A proline in a short loop between two strands marked this binding site, offering a compact nonpolar ring beside a sheet of mixed hydrophobic and acidic side chains. It belonged to the target, the epsilon chain of ATP synthase from Hyphomicrobiales, for which a 71-residue minibinder was being designed. All the structures and binding effects described here were computed, and none was measured.

Target sequence: MAEPFLFDLVTPSALLISEEVQQVVVPGQEGFFTMLRQHAPLMTTLKPGFLEVLKTSGETQRIYVRGGFADATPDSLTILADFAVPETELNADIIDEHIREAEAELEAAAGDMSKYPVAHKRVSDLHDVRRWIIPA

Starting binder: DEAQKEAIFEFFVEGFRIARALGISPREALNLLIAELRRRYPDPFEGYEPRPPRADPALVEAFERELAALQ

Structure prediction before any mutation:
């Protein structure tokens, strides 16, 4: 059993999780990483995807995040998400709305070479999420 | 309401950056940021009661000064 660490998940409207956990798999912008006790300090942005939280009970919970920020220390992880819901509350309507928003941002970025690649990747990452929750 | 959520998100991002620069732990930073947000908005984080600050009073004062400059 891995040593627990403190996990905080916060959104603009709520502190969704504040408890000790054994492991969190995080959808970092540069790739997924696994948070365990004694992880080296890390700050990174998030891509659309699922947090996978292994609780001290051994139960696993998956939480969709649209984007955000992770701040890891050797004994804690803080996730600030711009939108988050448990997987059980996620549906195609939510994902499709996020895709439409991202597509609008991509359209607006068409003439801006500094923004276009990031916006394109965001649409792609959201489609990956949609593929996993419900086959069309 | 979406504009408020965006502003709160950006406030958190900048707040955590400032806290790291000052050496304030992420947990203490979260506590201070929620306390400040509750002063600025009618009812964010319903049911959560921020604790009194435990960090060095001088660091808390510096942090709150930096937060006041955000807008």
């Amino acid at each position: 059993m891995a040593e627990p660490f403190l996990f905080d998940l916060v959104t603009p409207s709520a502190l969704l999780i504040s408890e000790e956990v054994q492991q969190v798999v995080v959808p970092g912008q540069e790739g997924f990483f696994t948070m365990l006790r004694q992880h080296a300090p890390l700050m990174t942005t998030l891509k659309p995807g699922f947090l996978e939280v292994l609780k001290t009970s051994g139960e696993t919970q998956r939480i969709y995040v649209r984007g955000g920020f992770a701040d890891a220390t050797p004994d804690s992880l803080t996730i600030l998400a711009d939108f988050a819901v448990p997987e059980t509350e996620l549906n195609a309507d939510i994902i499709d709305e996020h895709i439409r928003e991202a597509e609008a941002e991509l359209e607006a970025a068409a003439g801006d070479m500094s923004k276009y690649p990031v916006a394109h990747k965001r649409v792609s990452d959201l489609h990956d999420v949609r593929r996993w929750i419900i086959p069309a | 309401d979406e504009a408020q959520k965006e502003a709160i998100f950006e406030f958190f991002v900048e707040g955590f950056r400032i806290a790291r620069a000052l050496g304030i732990s992420p947990r203490e930073a979260l506590n201070l940021l929620i306390a400040e947000l509750r002063r600025r908005y009618p009812d964010p984080f319903e049911g959560y009661e921020p604790r009194p600050p435990r960090a060095d009073p001088a660091l808390v004062e510096a942090f709150e000064r930096e937060l006041a400059a955000l807008q």

In the starting model, the binder's first helix set Lys5 and Ile8 against that proline, Pro12, and laid Phe9, Phe12 and Phe16 across the target's sheet around Leu80 and Thr78. Binder Arg20 formed a salt bridge with target Asp71. The second helix met the sheet through Pro26, Arg27 and Leu30, while a binder loop carrying Phe45 and Tyr48 lay along the target around Ala14 and Leu15. Each candidate was made from the running best and compared with it.

The first candidate, E49R, was a poorer predicted binder than the starting design. Binder Glu49 sat in the loop without a lasting hold on the target, and the arginine version could not be placed reliably. No lost contact accounted for the result.

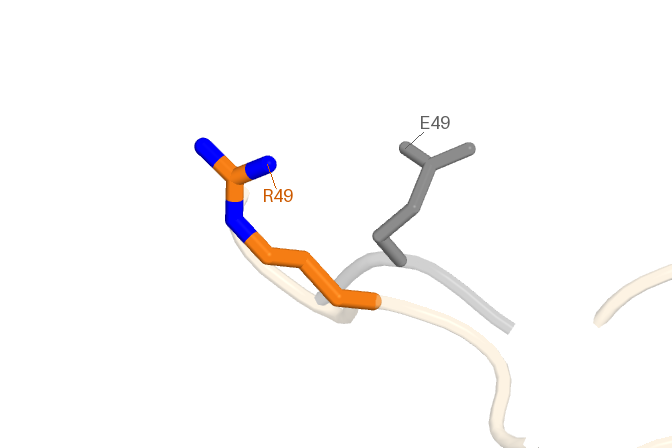
E49R overlaid on the earlier pose, with no target residue near enough to draw; close-ups show old side chains in gray, new ones in orange and target residues in blue. In every panel, a dashed line is a polar contact in that particular model; the description keeps to bonds found in a majority of the models.

F9R was predicted to weaken binding. In the first helix, Phe9 had rested on target Gly68, Leu80, Ala81 and Asp82, and with arginine the binding pose became uncertain. Glycine and alanine leave room for a flat ring, which a flexible, charged side chain probably replaced badly, even with an aspartate nearby.

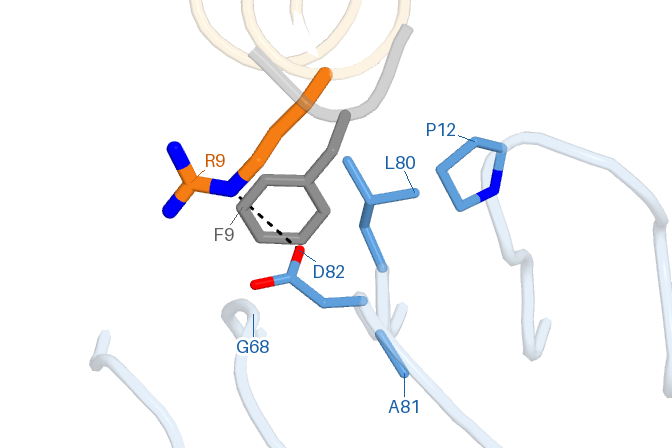
F9R beside target Pro12, Gly68, Leu80, Ala81 and Asp82.

E10D left the modelled interface essentially unchanged. Neither acid at this first-helix position engaged the target consistently, so shortening the side chain had no contact to disturb. The starting design remained the running best.

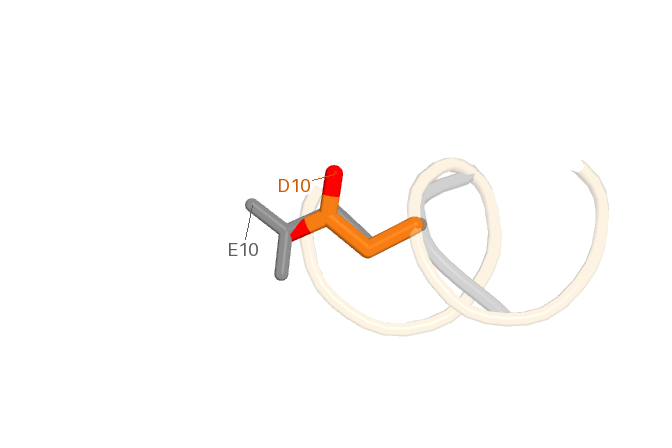
E10D, with no target residue close enough to appear.

With F16V, the modelled interaction got weaker. Binder Phe16 had leaned on target Thr78, and the valine candidate had no dependable pose. Valine is short and less comfortable in a helix, so it may have failed to reach the sheet or unsettled its own surroundings.

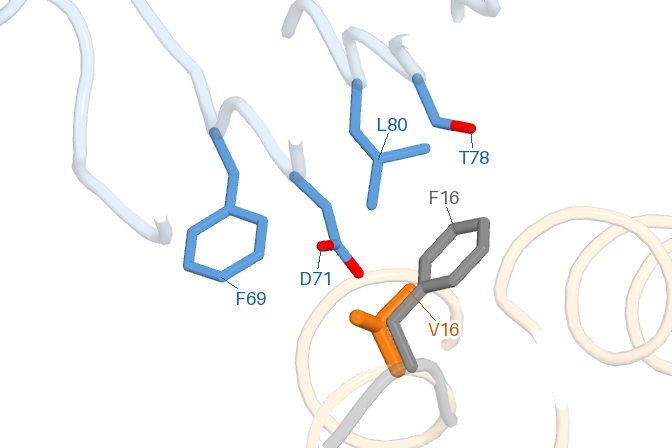
F16V with target Phe69, Asp71, Thr78 and Leu80.

E2R gave a far better predicted binder and became the running best. Glu2, at the start of the binder's first helix, had made no regular contact, whereas Arg2 formed a salt bridge with Glu101 on a target helix. The reversal apparently turned an acid near an acidic surface into a complementary charge. Binder Leu30 also traded target Asp8 for the more suitably nonpolar Leu15.

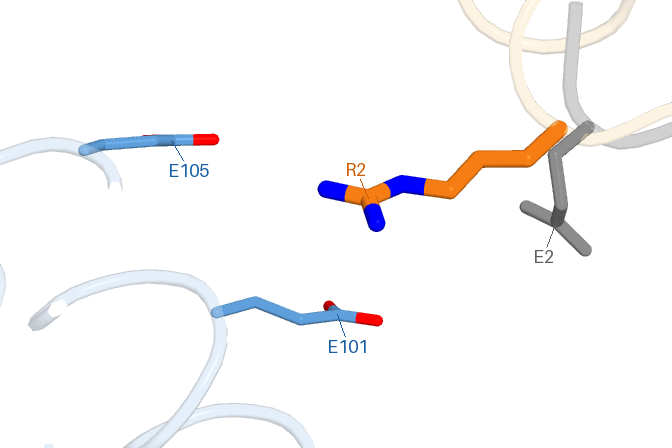
E2R with target Glu101 and Glu105.

The modelled interface deteriorated sharply with F12Y/P26M/E46M, which yielded no trustworthy pose. In the binder, Phe12 had touched target Val10 and Leu80, Pro26 had touched Thr73, and Glu46 had lain against Ala14 while making backbone hydrogen bonds with Ser13 and Leu15. A hydroxyl pushed into a nonpolar patch was one possible cause, but the three mutations could not be separated.

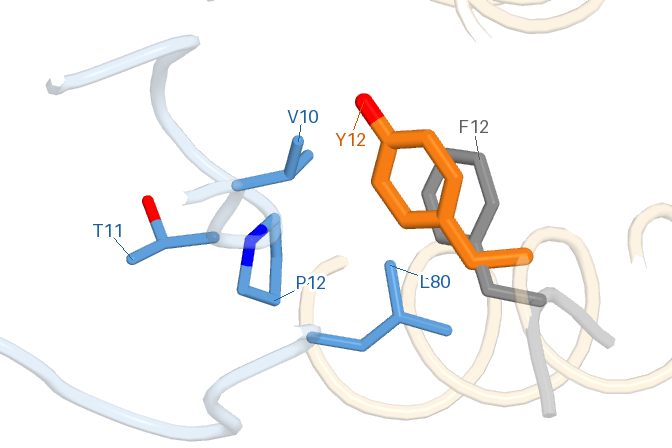
F12Y among target Val10, Thr11, Pro12 and Leu80.

R2E/F16L/P26K was predicted to weaken binding greatly, and its placement on the target was unclear. It removed the arginine that paired with target Glu101, shrank the side chain lying on Thr78 and Leu80, and put a charge where the binder's proline had met Thr73. Undoing E2R was presumably costly, although the other mutations may have contributed.

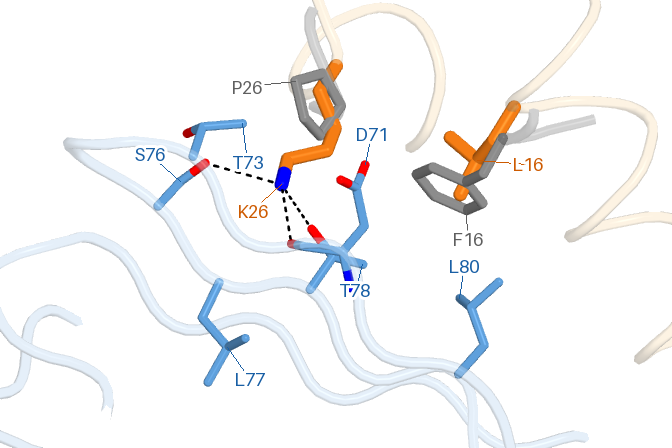
P26K and F16L with target Asp71, Thr73, Ser76, Thr78 and Leu80.

Tried again on the Arg2 background, E49R made a much poorer predicted binder. Neither side chain at this loop position held on to the target. Elsewhere, binder Val13 left target Phe69, Arg20 lost a hydrogen bond to the backbone of Ala72, and Leu30 moved from Leu15 back to Asp8. The effect seemed indirect, and it showed that added positive charge was not favorable everywhere.

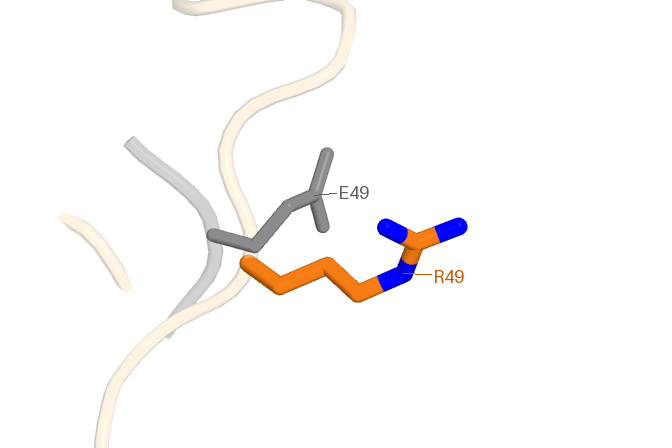
E49R, with no target residue within drawing distance.

K5D strengthened the modelled interaction and joined E2R in the running best. The aspartate touched target Pro12 just as the lysine had, while binder Phe16 gained contact with Asp71 and Leu30 let go of Leu15. These contacts did not clearly explain the gain. Acidic residues often stabilize the beginning of a helix, which may have helped here.

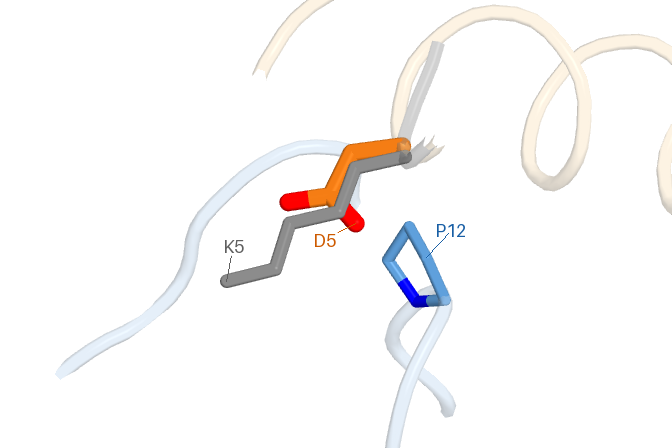
K5D next to target Pro12.

R17A/E46P/Y48F caused a large deterioration in the modelled interface. In the binder's first helix, alanine gave up Arg17's contact with target Phe69. In the loop, Pro46 lost the backbone hydrogen bonds to target Ser13 and Leu15, understandably, since proline has no amide hydrogen to donate. Phe48 still met Leu15 as the tyrosine had. Suspicion therefore fell on the first two mutations, though neither was isolated.

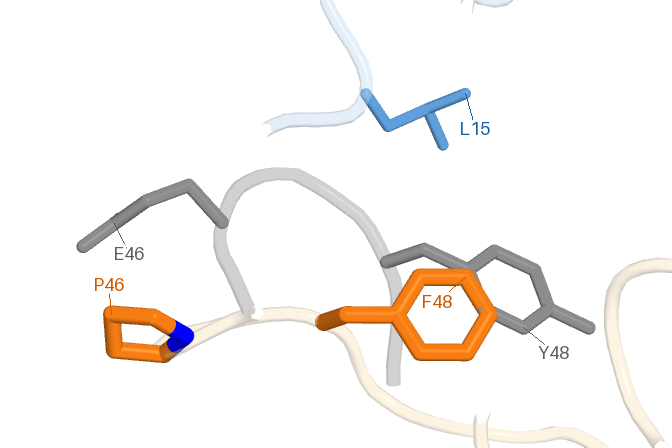
E46P and Y48F near target Leu15, with the old binder overlaid on the new pose.

The modelled interaction became far weaker with D5G/F16L/F45E, and no convincing pose emerged. Binder Asp5 had touched target Pro12, Phe16 had covered Asp71, Thr78 and Leu80, and Phe45 had lain along Pro12 through Leu15. Any of the mutations could have hurt, as glycine loosens a helix, leucine covers less surface than phenylalanine, and glutamate is costly to bury.

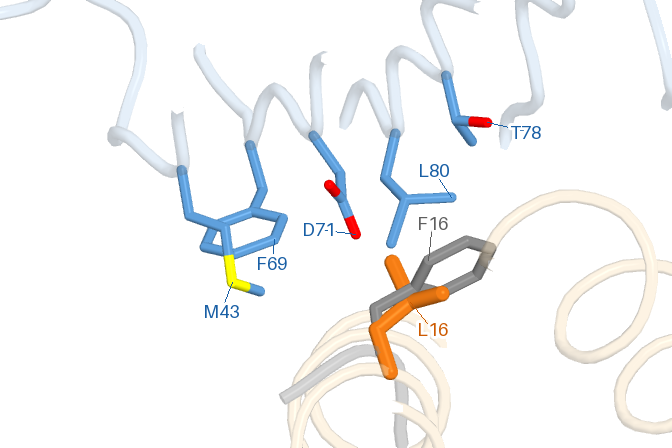
F16L with target Met43, Phe69, Asp71, Thr78 and Leu80.

F12L/F16W/R51E was a better predicted binder, and all three mutations passed into the running best. Binder Trp16 kept the contacts with target Asp71, Thr78 and Leu80, extended to Phe69 and hydrogen-bonded to Asp71. Its broad ring with a polar NH seemed well matched to a patch both hydrophobic and acidic. Leu12 only grazed target Val10 and Leu80, where phenylalanine had sat firmly, and loop position 51 stayed out of regular contact.

Binder Val13 also gained target Leu80 and Leu30 regained Leu15, while Pro26 left Thr73 and Arg20 lost its bond to the Ala72 backbone. The smaller residue at 12 may have let the helix settle differently, so tryptophan could not take sole credit.

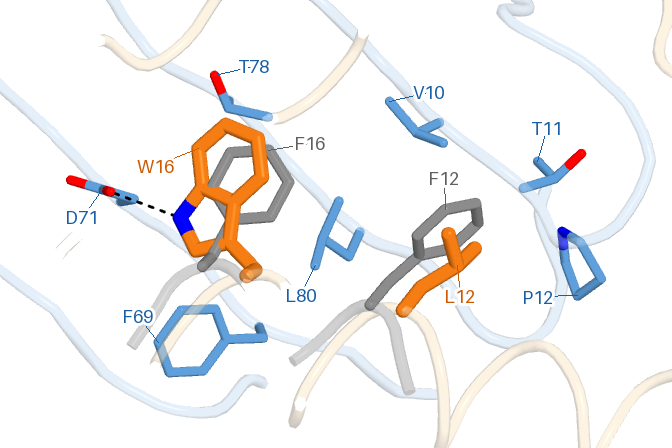
F16W and F12L with target Val10, Pro12, Phe69, Asp71, Thr78 and Leu80.

D1S/R17A/E46P was predicted to weaken binding. The binder's first residue had no persistent contact in either form. Once more, Ala17 lost target Phe69 and Pro46 lost the backbone pairing, merely brushing Ser13. Binder Val13 also came away from target Phe69 and Leu80. The repeat strengthened the case against R17A and E46P together without distinguishing between them.

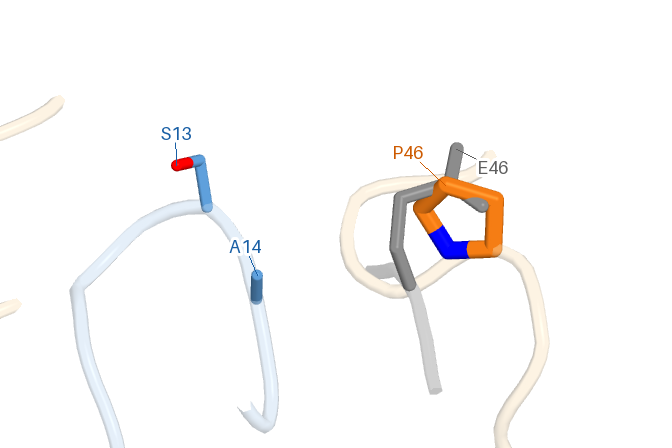
E46P beside target Ser13 and Ala14.

F9G produced a far poorer predicted binder. Without the ring, the contacts with target Gly68, Leu80, Ala81 and Asp82 vanished, leaving only a faint touch on Pro12. The pose shifted, and binder Val13 lost Phe69 and Leu80 while Arg2 no longer lay against Glu101. Together with F9R, this suggested that Phe9 seated the whole helix, although glycine's flexibility may have added to the damage.

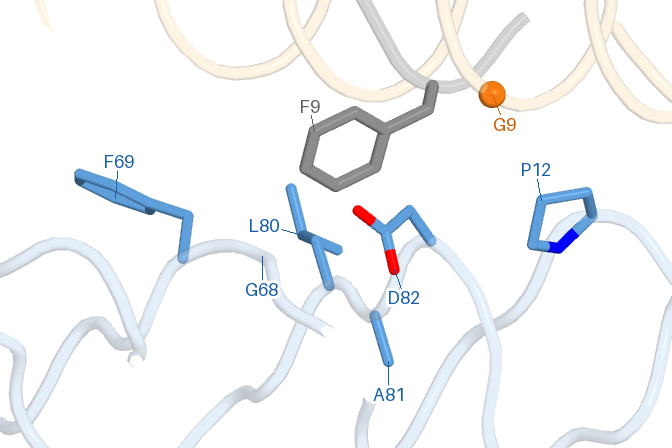
F9G with target Pro12, Gly68, Phe69, Leu80, Ala81 and Asp82.

With G47L, the modelled interface deteriorated markedly. Gly47, in the binder loop, had only skimmed target Leu15, and leucine made no lasting contact at all. Binder Arg2 lost a salt bridge to target Glu97, Val13 left Leu80 and Leu30 left Leu15. Glycine permits backbone angles that other residues resist, so it may have shaped the loop beside the hydrogen-bonding Glu46.

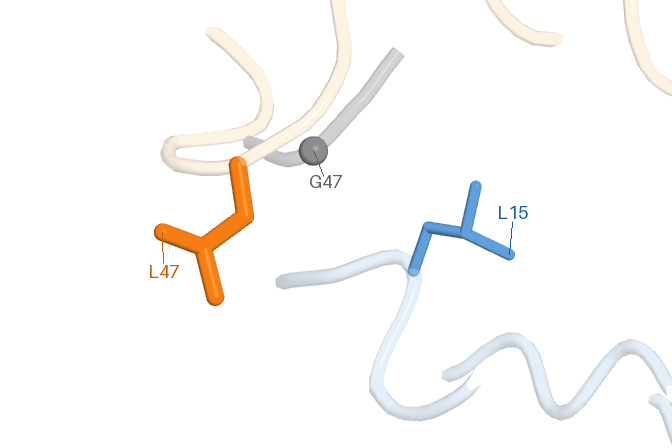
G47L near target Leu15.

V13T weakened the modelled interaction. Binder Val13 had touched target Phe69 and Leu80 from the first helix, but threonine kept only Leu80, and binder Glu46 slipped off Ala14. Because the two side chains are nearly the same shape, the likely problem was a hydroxyl replacing a methyl in nonpolar surroundings.

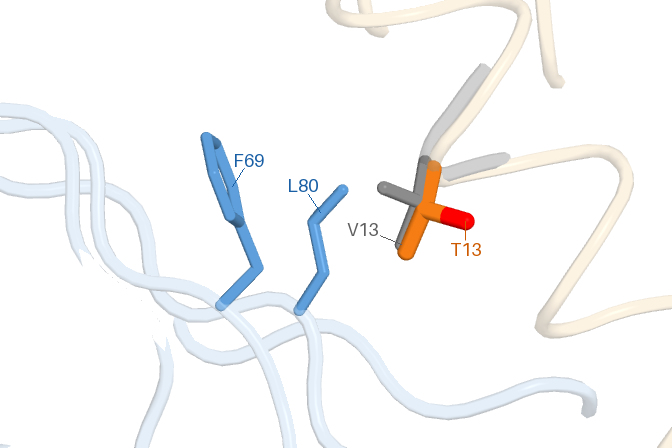
V13T with target Phe69 and Leu80.

R2Q/F9A/R20Y was predicted to weaken binding severely and left the pose unresolved. It removed the binder's charge opposite target Glu97 and Glu101, the ring over Gly68 and Leu80, and the arginine that lay on Met43 and paired with Asp71. The earlier single mutations made the first two losses plausible causes, while the role of Arg20 remained untested on its own.

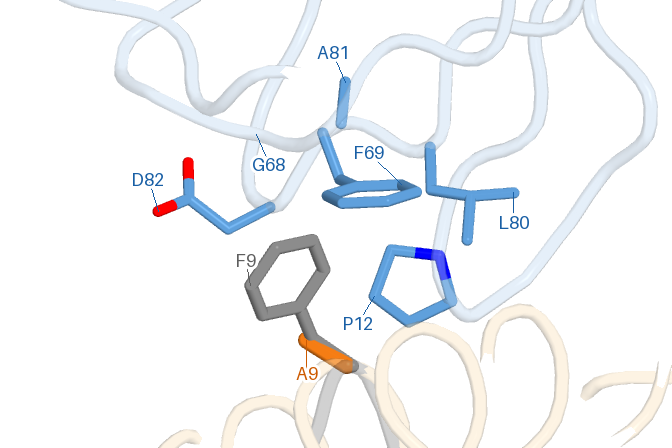
F9A overlaid on the earlier pose, with target Gly68, Phe69, Leu80, Ala81 and Asp82.

W16Y was about as good a predicted binder as the running best, which kept its tryptophan. Tyrosine covered the same target residues, Phe69, Asp71, Thr78 and Leu80, and also hydrogen-bonded to Asp71. The position seemed to suit an aromatic ring bearing a donor, whether NH or hydroxyl. Binder Leu30 exchanged target Leu15 for Asp8 and Thr78 at no evident cost.

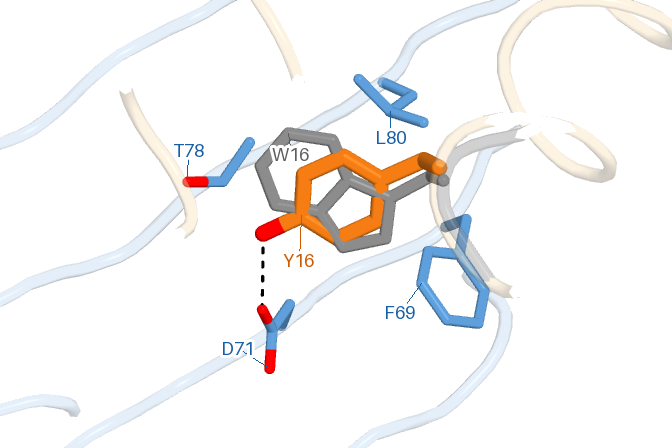
W16Y with target Phe69, Asp71, Thr78 and Leu80.

The modelled interaction was much weaker with W16F/R17A/F45L. Binder Phe16 retained target Thr78 and Leu80 but lost Phe69 and Asp71, hydrogen bond included, and Ala17 also lost Phe69. Leu45 gained a backbone hydrogen bond to target Pro12, yet lay against only Ala14 in the stretch that phenylalanine had covered. Binder Glu46 lost its backbone bond to Leu15 as well. The helix and loop both gave up contacts, so no single mutation could be blamed.

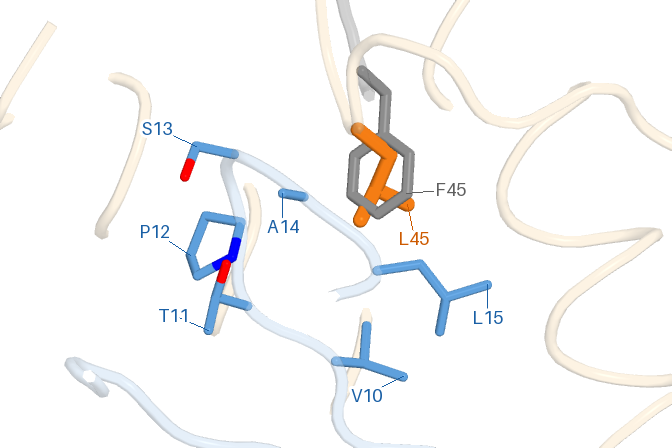
F45L along target Val10 through Leu15.

The best design overall carried E2R/K5D/F12L/F16W/R51E. It was a far better predicted binder than the starting design, and its interface was modelled with confidence.

Final binder: DRAQDEAIFEFLVEGWRIARALGISPREALNLLIAELRRRYPDPFEGYEPEPPRADPALVEAFERELAALQ

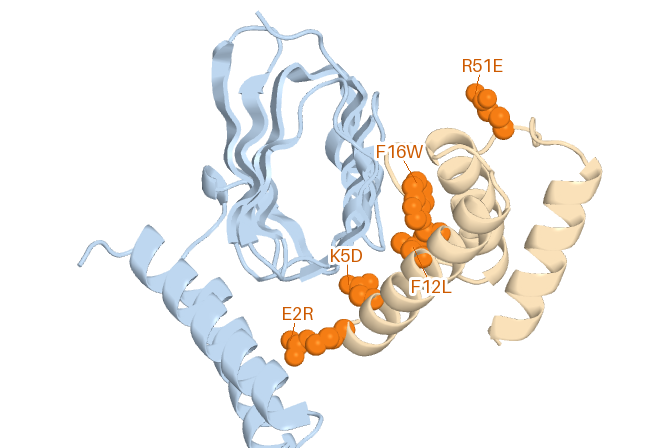
The whole final complex, with the target in pale blue, the binder in pale orange and side chains that differ from the start as orange spheres.

Against this target, the predictions favored a helix with phenylalanine at binder position 9 over target Gly68 and Leu80, and nonpolar valine at 13 against Phe69 and Leu80. Position 16 suited tryptophan or tyrosine, either of which could cover the sheet and donate a hydrogen bond to Asp71. Arginine at 2, facing target Glu97 and Glu101, gave the clearest single gain, and aspartate was preferred to lysine at 5, beside Pro12.

Other features belonged to the favored design but were never tested alone. Binder Ile8 met target Pro12, Arg17 lay on Phe69, Arg20 and Arg27 paired with Asp71 and Asp8, and Leu30 covered Val10 and Leu15. In the binder loop, Phe45 and Tyr48 lay along the target while the backbone of residue 46 bonded to Ser13 and Leu15.

The predictions disfavored arginine or glycine at binder position 9, a hydroxyl at 13, valine at 16, leucine in place of Gly47 and arginine at 49, as well as alanine at 17 combined with proline at 46. They favored aromatic and nonpolar side chains on the sheet, positive charges directly opposite the target's acids, and a loop whose backbone could still pair with the target's.